Student: How does a minibinder grip a site that offers a strand's exposed backbone, with greasy side chains and charges close by? The target is L-fuculose phosphate aldolase from Gammaproteobacteria.

Target sequence: MERNKLARQIIDTCLEMTRLGLNQGTAGNVSVRYQDGMLITPTGIPYEKLTESHIVFIDGNGKHEEGKLPSSEWRFHMAAYQSRPDANAVVHIMPFIARQFPFLTDRSPLFTT

Starting binder: MKKKRRVDFIFDEGTAITNERAREIARIFLESPSLKDFNIIIIASQGNAELLKEALKERVVEDDDNIRIISVEEL

Here is the predicted structure of the unmutated complex.
Amino acid sequence: MERNKLARQIIDTCLEMTRLGLNQGTAGNVSVRYQDGMLITPTGIPYEKLTESHIVFIDGNGKHEEGKLPSSEWRFHMAAYQSRPDANAVVHIMPFIARQFPFLTDRSPLFTT
Amino acid sequence: MKKKRRVDFIFDEGTAITNERAREIARIFLESPSLKDFNIIIIASQGNAELLKEALKERVVEDDDNIRIISVEEL
Repeated sequence: MERNKLARQIIDTCLEMTRLGLNQGTAGNVSVRYQDGMLITPTGIPYEKLTESHIVFIDGNGKHEEGKLPSSEWRFHMAAYQSRPDANAVVHIMPFIARQFPFLTDRSPLFTT
Repeated sequence: MKKKRRVDFIFDEGTAITNERAREIARIFLESPSLKDFNIIIIASQGNAELLKEALKERVVEDDDNIRIISVEEL
């Protein structure tokens, strides 16, 4: 089944990046193009605990599966697929060490100062 | 013969990396077995892209692998 195989590839990529120190905690995220949208890592689940069922489908209109919360960076991935029709997967790599820039994400509107 | 899928890796702009960090990143991309089946495009700032290109050359004698690095300015 292609979806489960793609989901496993996402998980394997996340684990390898964590092993090599590219991703810590939930920083960084991985998606692959699927159907009219994408499969993407969820928010808030350690990569070591991911199963294929945790991977979230988001359709071409930005609607995600009920009861599942995708990575908070999912719009970055969707925009990449829409602007680059030949891209099959997107990995968003964020700086590791001591860098936390919540104002560089959509979380900026959630803080009033 | 299957066509390889393309994967775009996007590094955040404004983050400068060191030579040591670039070599670690290159090792990750070269040692990840799940990435071998893809044509990989790494997108970074001009400075980071140059460092990553140098790090990849140190570990790979030939430049005909599945990984290409471009700068955001080249898009």

Tutor: It has to satisfy backbone hydrogen bonds while suiting those neighbours. Here the binder's first strand pairs with target residues Asn88 to Ile93, and its helix lies against target Leu20 and Leu22. All structures and outcomes we discuss are computed, not measured.

Student: Is binding lost with F9V/G14Y/E31V?

Tutor: No, it's predicted to be preserved, and the starting design remains the running best. Binder Phe9 packs against target Met17, Val91 and Ile93; in a shifted pose, the smaller valine keeps only Ile93. Binder positions 14 and 31 make no lasting contact before or after.

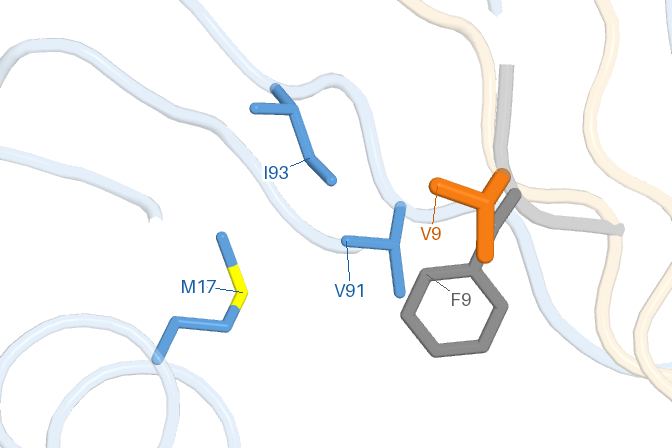
F9V near target Met17, Val91 and Ile93, with the old side chain gray, the new one orange and target residues blue. These views use one predicted model apiece and draw its polar contacts as dashes; the discussion ignores those that don't recur across predictions.

Student: How does R6K fare against the running best?

Tutor: About equally in the prediction, so it isn't kept. Lysine retains binder Arg6's salt bridge to target Asp86, but loses its contacts with target Ala87 and Asn88. The pose shifts, and binder Asp8 loses its salt bridge to target Arg84. Positive charge may be enough here.

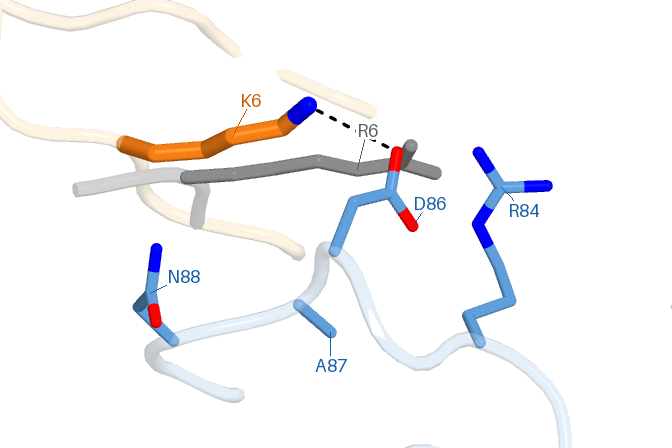
R6K near target Arg84, Asp86, Ala87 and Asn88.

Student: What happens to binding with D12F/F29N/E31D?

Tutor: It's predicted to weaken, with no reliable pose. Binder Asp12 ends the strand pairing at target Ile93 and rests on target Pro95, while binder Phe29 grazes Ile93 and Glu31 has no regular partner. A bulky ring at 12 or a polar residue at 29 could be responsible.

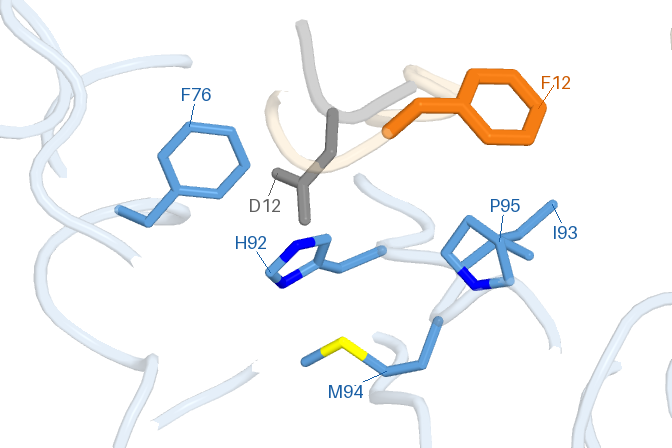
D12F near target His92, Ile93, Met94 and Pro95.

Student: What's the verdict on R6T/E31V/F38P?

Tutor: Unfavourable: modelled binding is weaker and the placement uncertain. Threonine cannot reproduce binder Arg6's salt bridge to target Asp86. Proline also constrains the loop where binder Phe38 brushes target Gln9, so the blame can't be assigned.

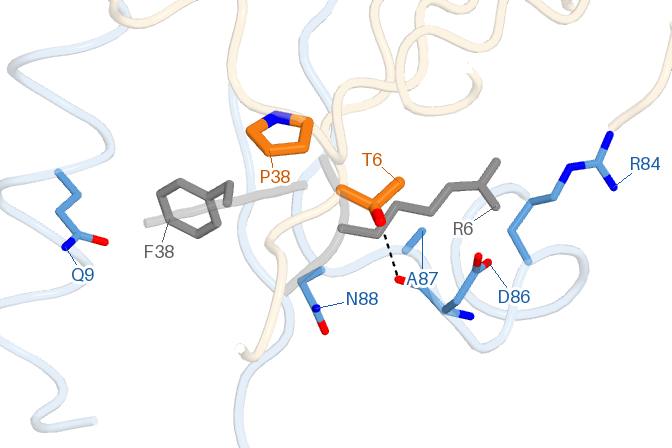
R6T and F38P with target Gln9, Arg84, Asp86 and Asn88.

Student: How does D8A stack up against the running best?

Tutor: Far ahead in the prediction, and it becomes the running best. Binder position 8 gives up its salt bridge to target Arg84 but keeps its backbone hydrogen bonds to target Ala89 and Val91. The pose shifts, bringing binder Ile41 against Arg84 and binder Leu75 against target Ser83. Perhaps stripping water from the aspartate costs more than its salt bridge repays.

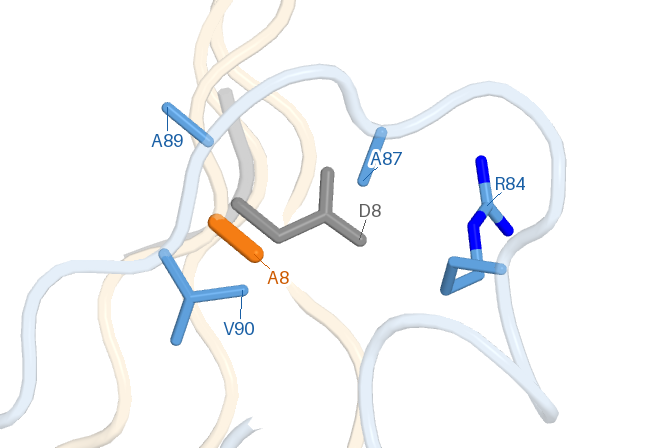
D8A near target Arg84, Ala89 and Val90.

Student: Is binding lost with V7L/R21Y/L35D?

Tutor: Yes, predicted binding declines sharply, and no dependable pose emerges. Binder Val7 packs against target Ala89, Arg21 skims target Gly21 and Leu22, and binder Leu35 covers target Leu20. Putting a carboxylate against that leucine is a plausible cause, though the edits aren't separated.

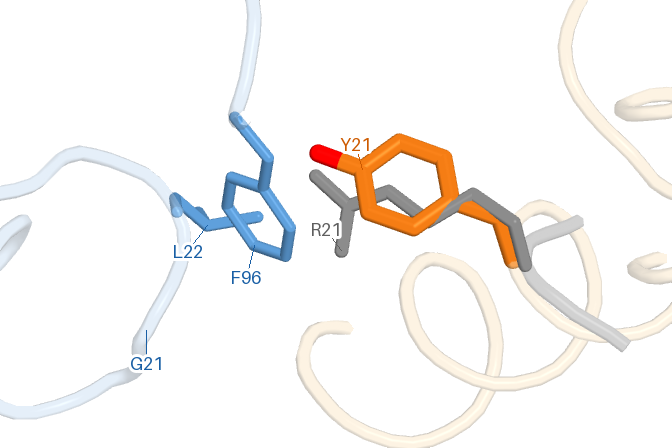
R21Y, laid onto the earlier design's pose, near target Gly21, Leu22 and Phe96.

Student: Briefly, how does R6Q/R21I/L75I fare?

Tutor: Worse, by the prediction. Glutamine keeps binder Arg6's backbone bonds but loses the salt bridge to target Asp86, which may matter. Binder Ile21 reaches target Ile97, and Ile75 still meets target Ser83. Binder Asp12 and Ile41 also lose contact with target His92 and Arg84, respectively.

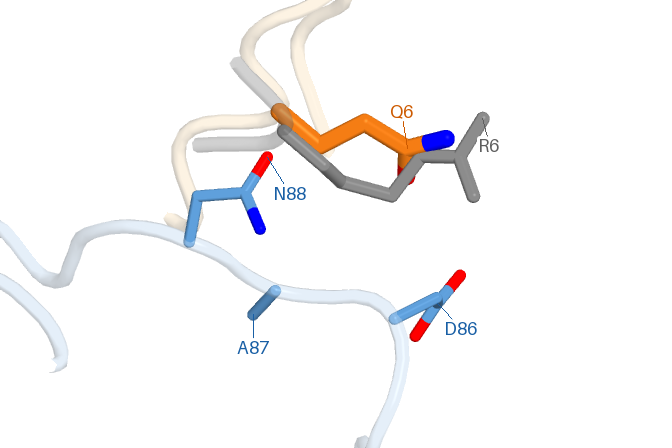
R6Q near target Asp86, Ala87 and Asn88.

Student: What happens if we go with L35E?

Tutor: Predicted binding gets much weaker, with no trustworthy pose. This single edit replaces the binder leucine covering target Leu20 with a charged side chain. That patch probably needs a hydrophobic partner, which would also fit the candidate carrying aspartate there.

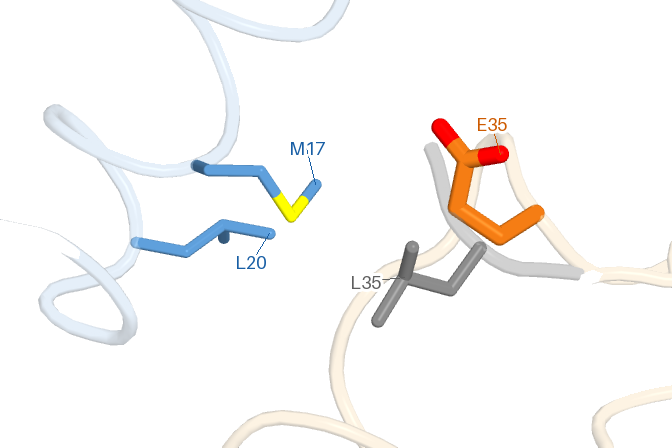
L35E, laid onto the earlier design's pose, near target Met17 and Leu20.

Student: What's the verdict on F11Y/E13D/L75F?

Tutor: Very unfavourable for computed binding. Binder Phe11 packs against target Ile93, whereas tyrosine hardly reaches it, perhaps because its hydroxyl is awkward to bury. Binder Asp13 gains target Phe96 and binder Phe75 adds target Ala80. However, the pose shifts, and binder Arg6 loses a hydrogen bond to target Asn88 while Ile41 leaves target Arg84.

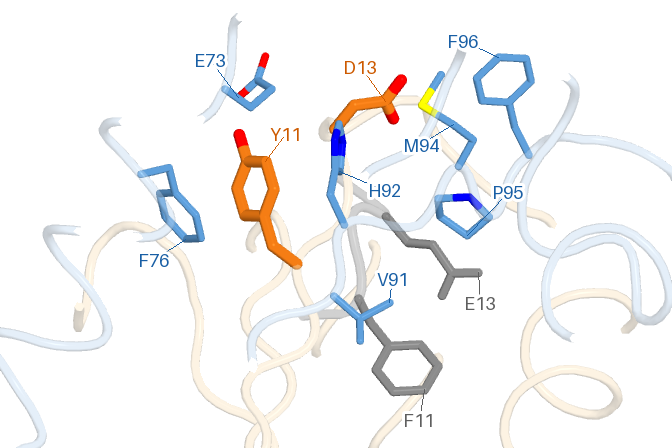
F11Y and E13D near target Val91, His92, Pro95 and Phe96.

Student: How does S32I compare with the running best?

Tutor: It's predicted to be far behind. Both serine and isoleucine touch target Leu20, but binder Phe9, Ser34 and Leu35 lose their packing against target Met17, Glu16 and Leu20, respectively. The branched side chain seems to crowd its neighbours away, even beside a greasy patch.

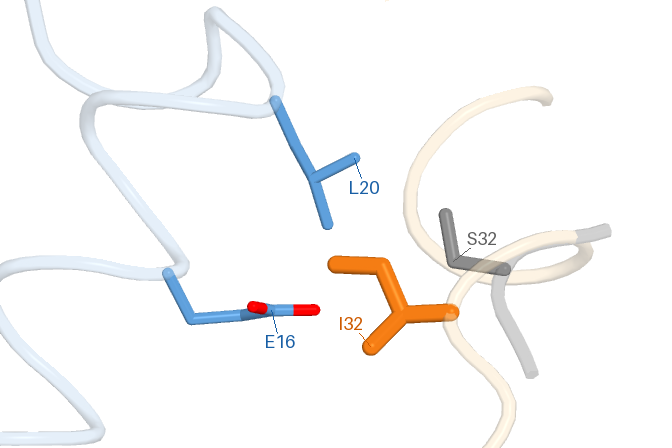
S32I near target Glu16 and Leu20.

Student: Is binding lost with E13P/I28F/S34G?

Tutor: Yes, it's expected to fall steeply, and the pose is unresolved. Binder Ile28 fits against target Leu20 and Leu22, where a ring might crowd. Glycine removes the hydroxyl of binder Ser34, a residue that hydrogen-bonds to target Glu16, and proline stiffens the loop near target Pro95. Any could contribute.

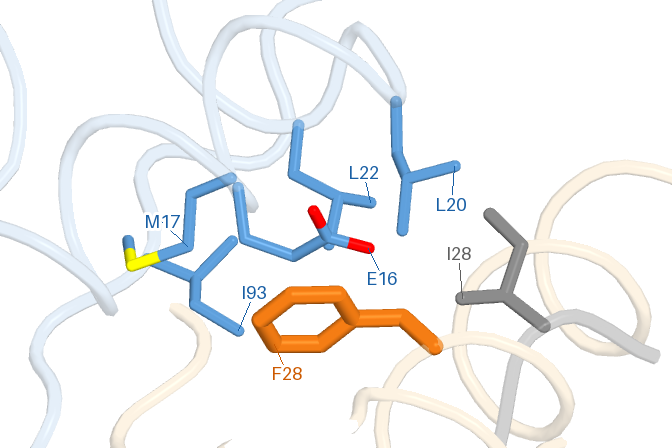
I28F near target Met17, Leu20 and Leu22.

Student: In short, how does E13D/G14Y/L75A fare?

Tutor: It fares worse in the model. Binder Glu13 only grazes target Pro95, while aspartate hydrogen-bonds to the backbone of target Phe96 and Ile97. Binder Tyr14 finds no steady partner. Alanine at 75 nearly lets go of target Ser83, and binder Ile41 leaves target Arg84; those losses may outweigh the gains.

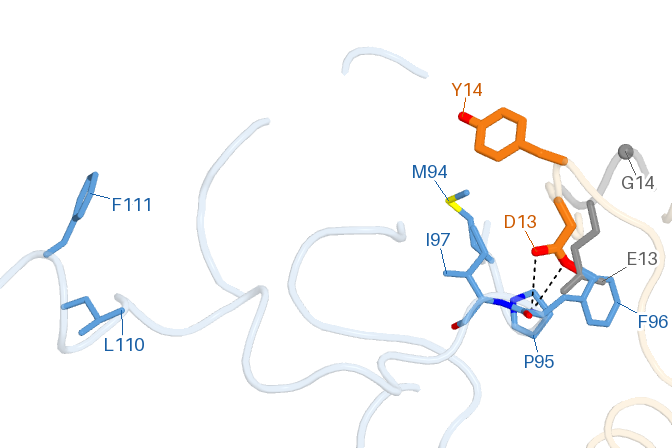
E13D and G14Y near target Pro95, Phe96 and Ile97.

Student: What happens with A8V/G14R/T15V?

Tutor: Predicted binding improves, making this the running best. Binder Val8 keeps the backbone bonds to target Ala89 and Val91, and valine generally suits strands. Binder positions 14 and 15 previously lacked partners; now Arg14 brushes target Glu73 and Met94, and Val15 packs against target Pro95 and Ile97. That nonpolar cover may help, though binder Leu75 leaves target Ser83 and no edit earns sole credit.

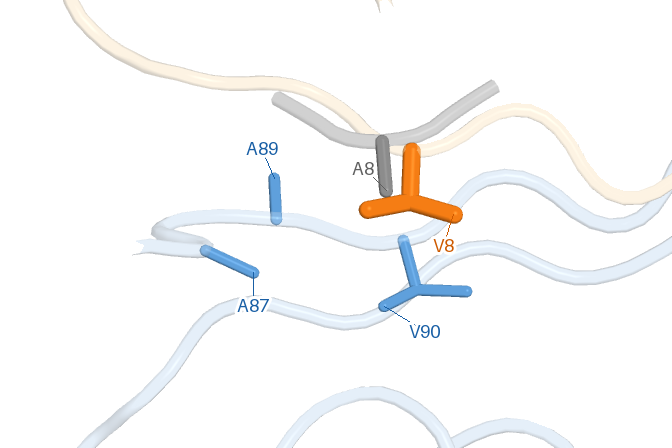
A8V near target Ala87, Ala89 and Val90.

Student: What's the verdict on I10L/A16V/E24R?

Tutor: Favourable: modelled binding improves, and these edits are carried forward too. Binder Leu10 keeps isoleucine's backbone bonds and its packing against target Phe76 and His92, but drops target Val90. Binder positions 16 and 24 stay without steady contacts, and Phe9 loses target Ile93. The contacts don't explain this gain.

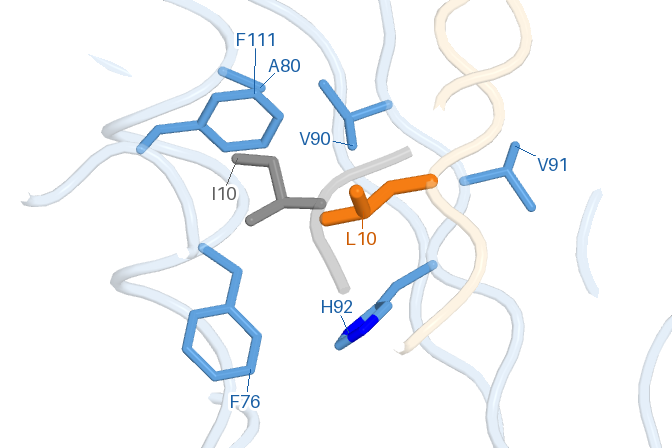
I10L near target Phe76, Val90 and His92.

Student: How does L10I/E31G/L35E stack up?

Tutor: Far behind, as predicted binding goes. Binder Ile10 holds the same contacts as leucine, and position 31 still has none. Binder Glu35 abandons target Leu20, the pose shifts, and binder Phe29 and Ser34 release target Leu22 and Glu16. L35E is the likeliest cause, given its earlier effect alone.

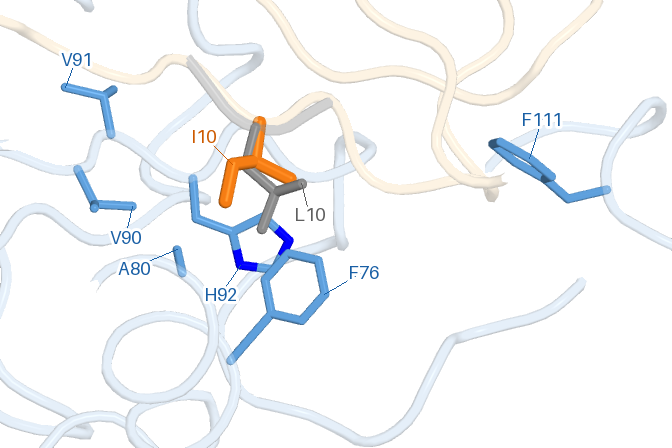
L10I near target Phe76, Val90 and His92.

Student: Is binding lost with I43F?

Tutor: Yes, computed binding declines. Binder Ile43, on the second strand, has no lasting target contact. Phenylalanine reaches target Arg84, and binder Leu10 gains target Val90. Added contacts don't account for a decline; possibly the ring strains the binder's own packing.

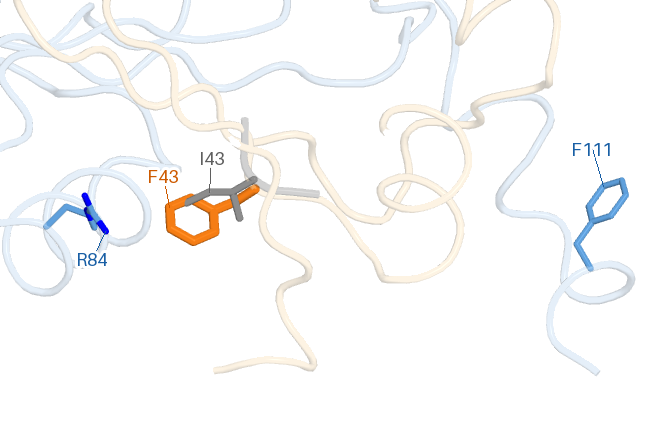
I43F near target Arg84 and Phe111.

Student: Briefly, how does R6K/L10I/L35E fare?

Tutor: Much worse, the prediction says. Binder Lys6 preserves arginine's contacts, including target Asp86, and binder Ile10 adds target Val90. But binder Glu35 again leaves target Leu20, and binder Asp12, Phe29 and Ser34 lose interactions with target His92, Leu22 and Glu16. Suspicion again falls on the charge at 35.

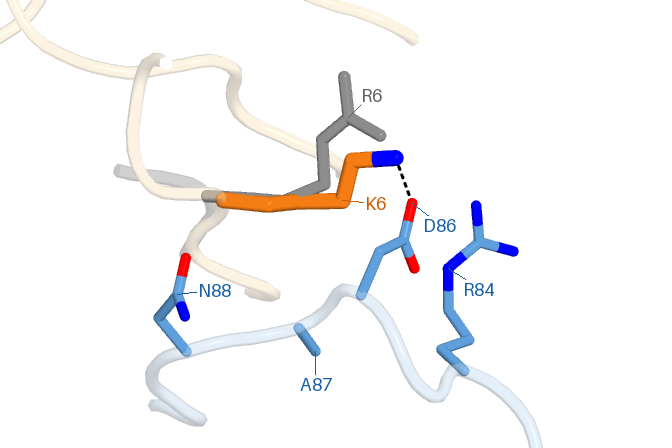
R6K near target Arg84, Asp86, Ala87 and Asn88.

Student: What happens with R24E/I25V/I43F?

Tutor: Modelled binding gets weaker. Binder position 24 stays out of contact, and Phe43 again meets target Arg84. Binder Ile25 skims target Leu22, whereas valine packs against target Pro95. Binder Phe11 also gains Pro95, while binder Asp12 and Val15 lose it. I43F is unfavourable alone, so it may explain the result.

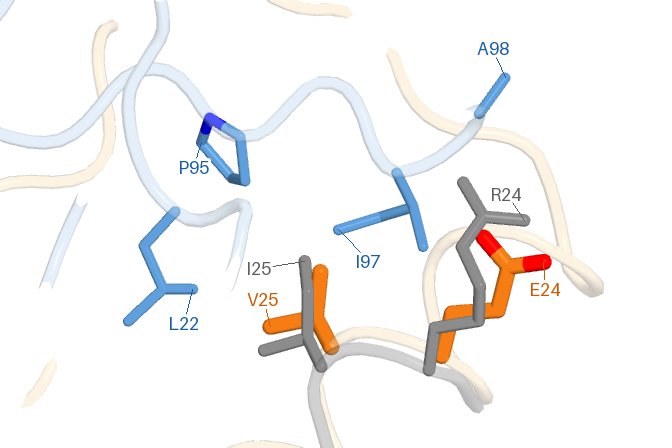
I25V and R24E near target Leu22, Pro95 and Ile97.

Student: Which design is best overall, and what does this target want?

Tutor: The best carries A8V/G14R/T15V and I10L/A16V/E24R on top of D8A, leaving valine at position 8. It is predicted to bind far better than the start, with a confidently modelled interface.

Final binder: MKKKRRVVFLFDERVVITNERARRIARIFLESPSLKDFNIIIIASQGNAELLKEALKERVVEDDDNIRIISVEEL

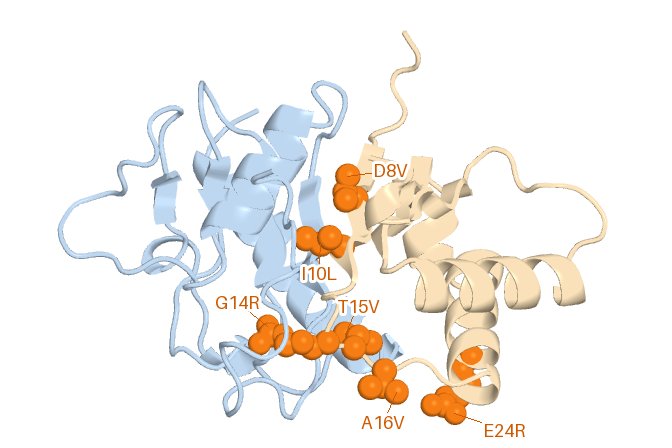
The final complex, with the target pale blue, the binder pale orange and side chains that differ from the start as orange spheres.

Tutor: The predictions favor a binder strand, positions 6 to 12, paired with the target backbone from Asn88 to Ile93. They favor a positive residue at binder position 6 for target Asp86, and a small nonpolar residue at 8 beside target Val90. Hydrophobic side chains at binder positions 9 to 11 cover target Met17, Phe76 and Ile93. Binder Asp12 hydrogen-bonds to target His92, and binder Val15 rests on target Met94 and Pro95.

On the helix side, they favor hydrophobic binder residues at 28, 29 and 35 over target Leu20 and Leu22, with small serines at 32 and 34, the latter bonding to target Glu16. They argue against acidic residues at binder positions 8 and 35, isoleucine at 32 and phenylalanine at 43, even where such a residue adds a contact.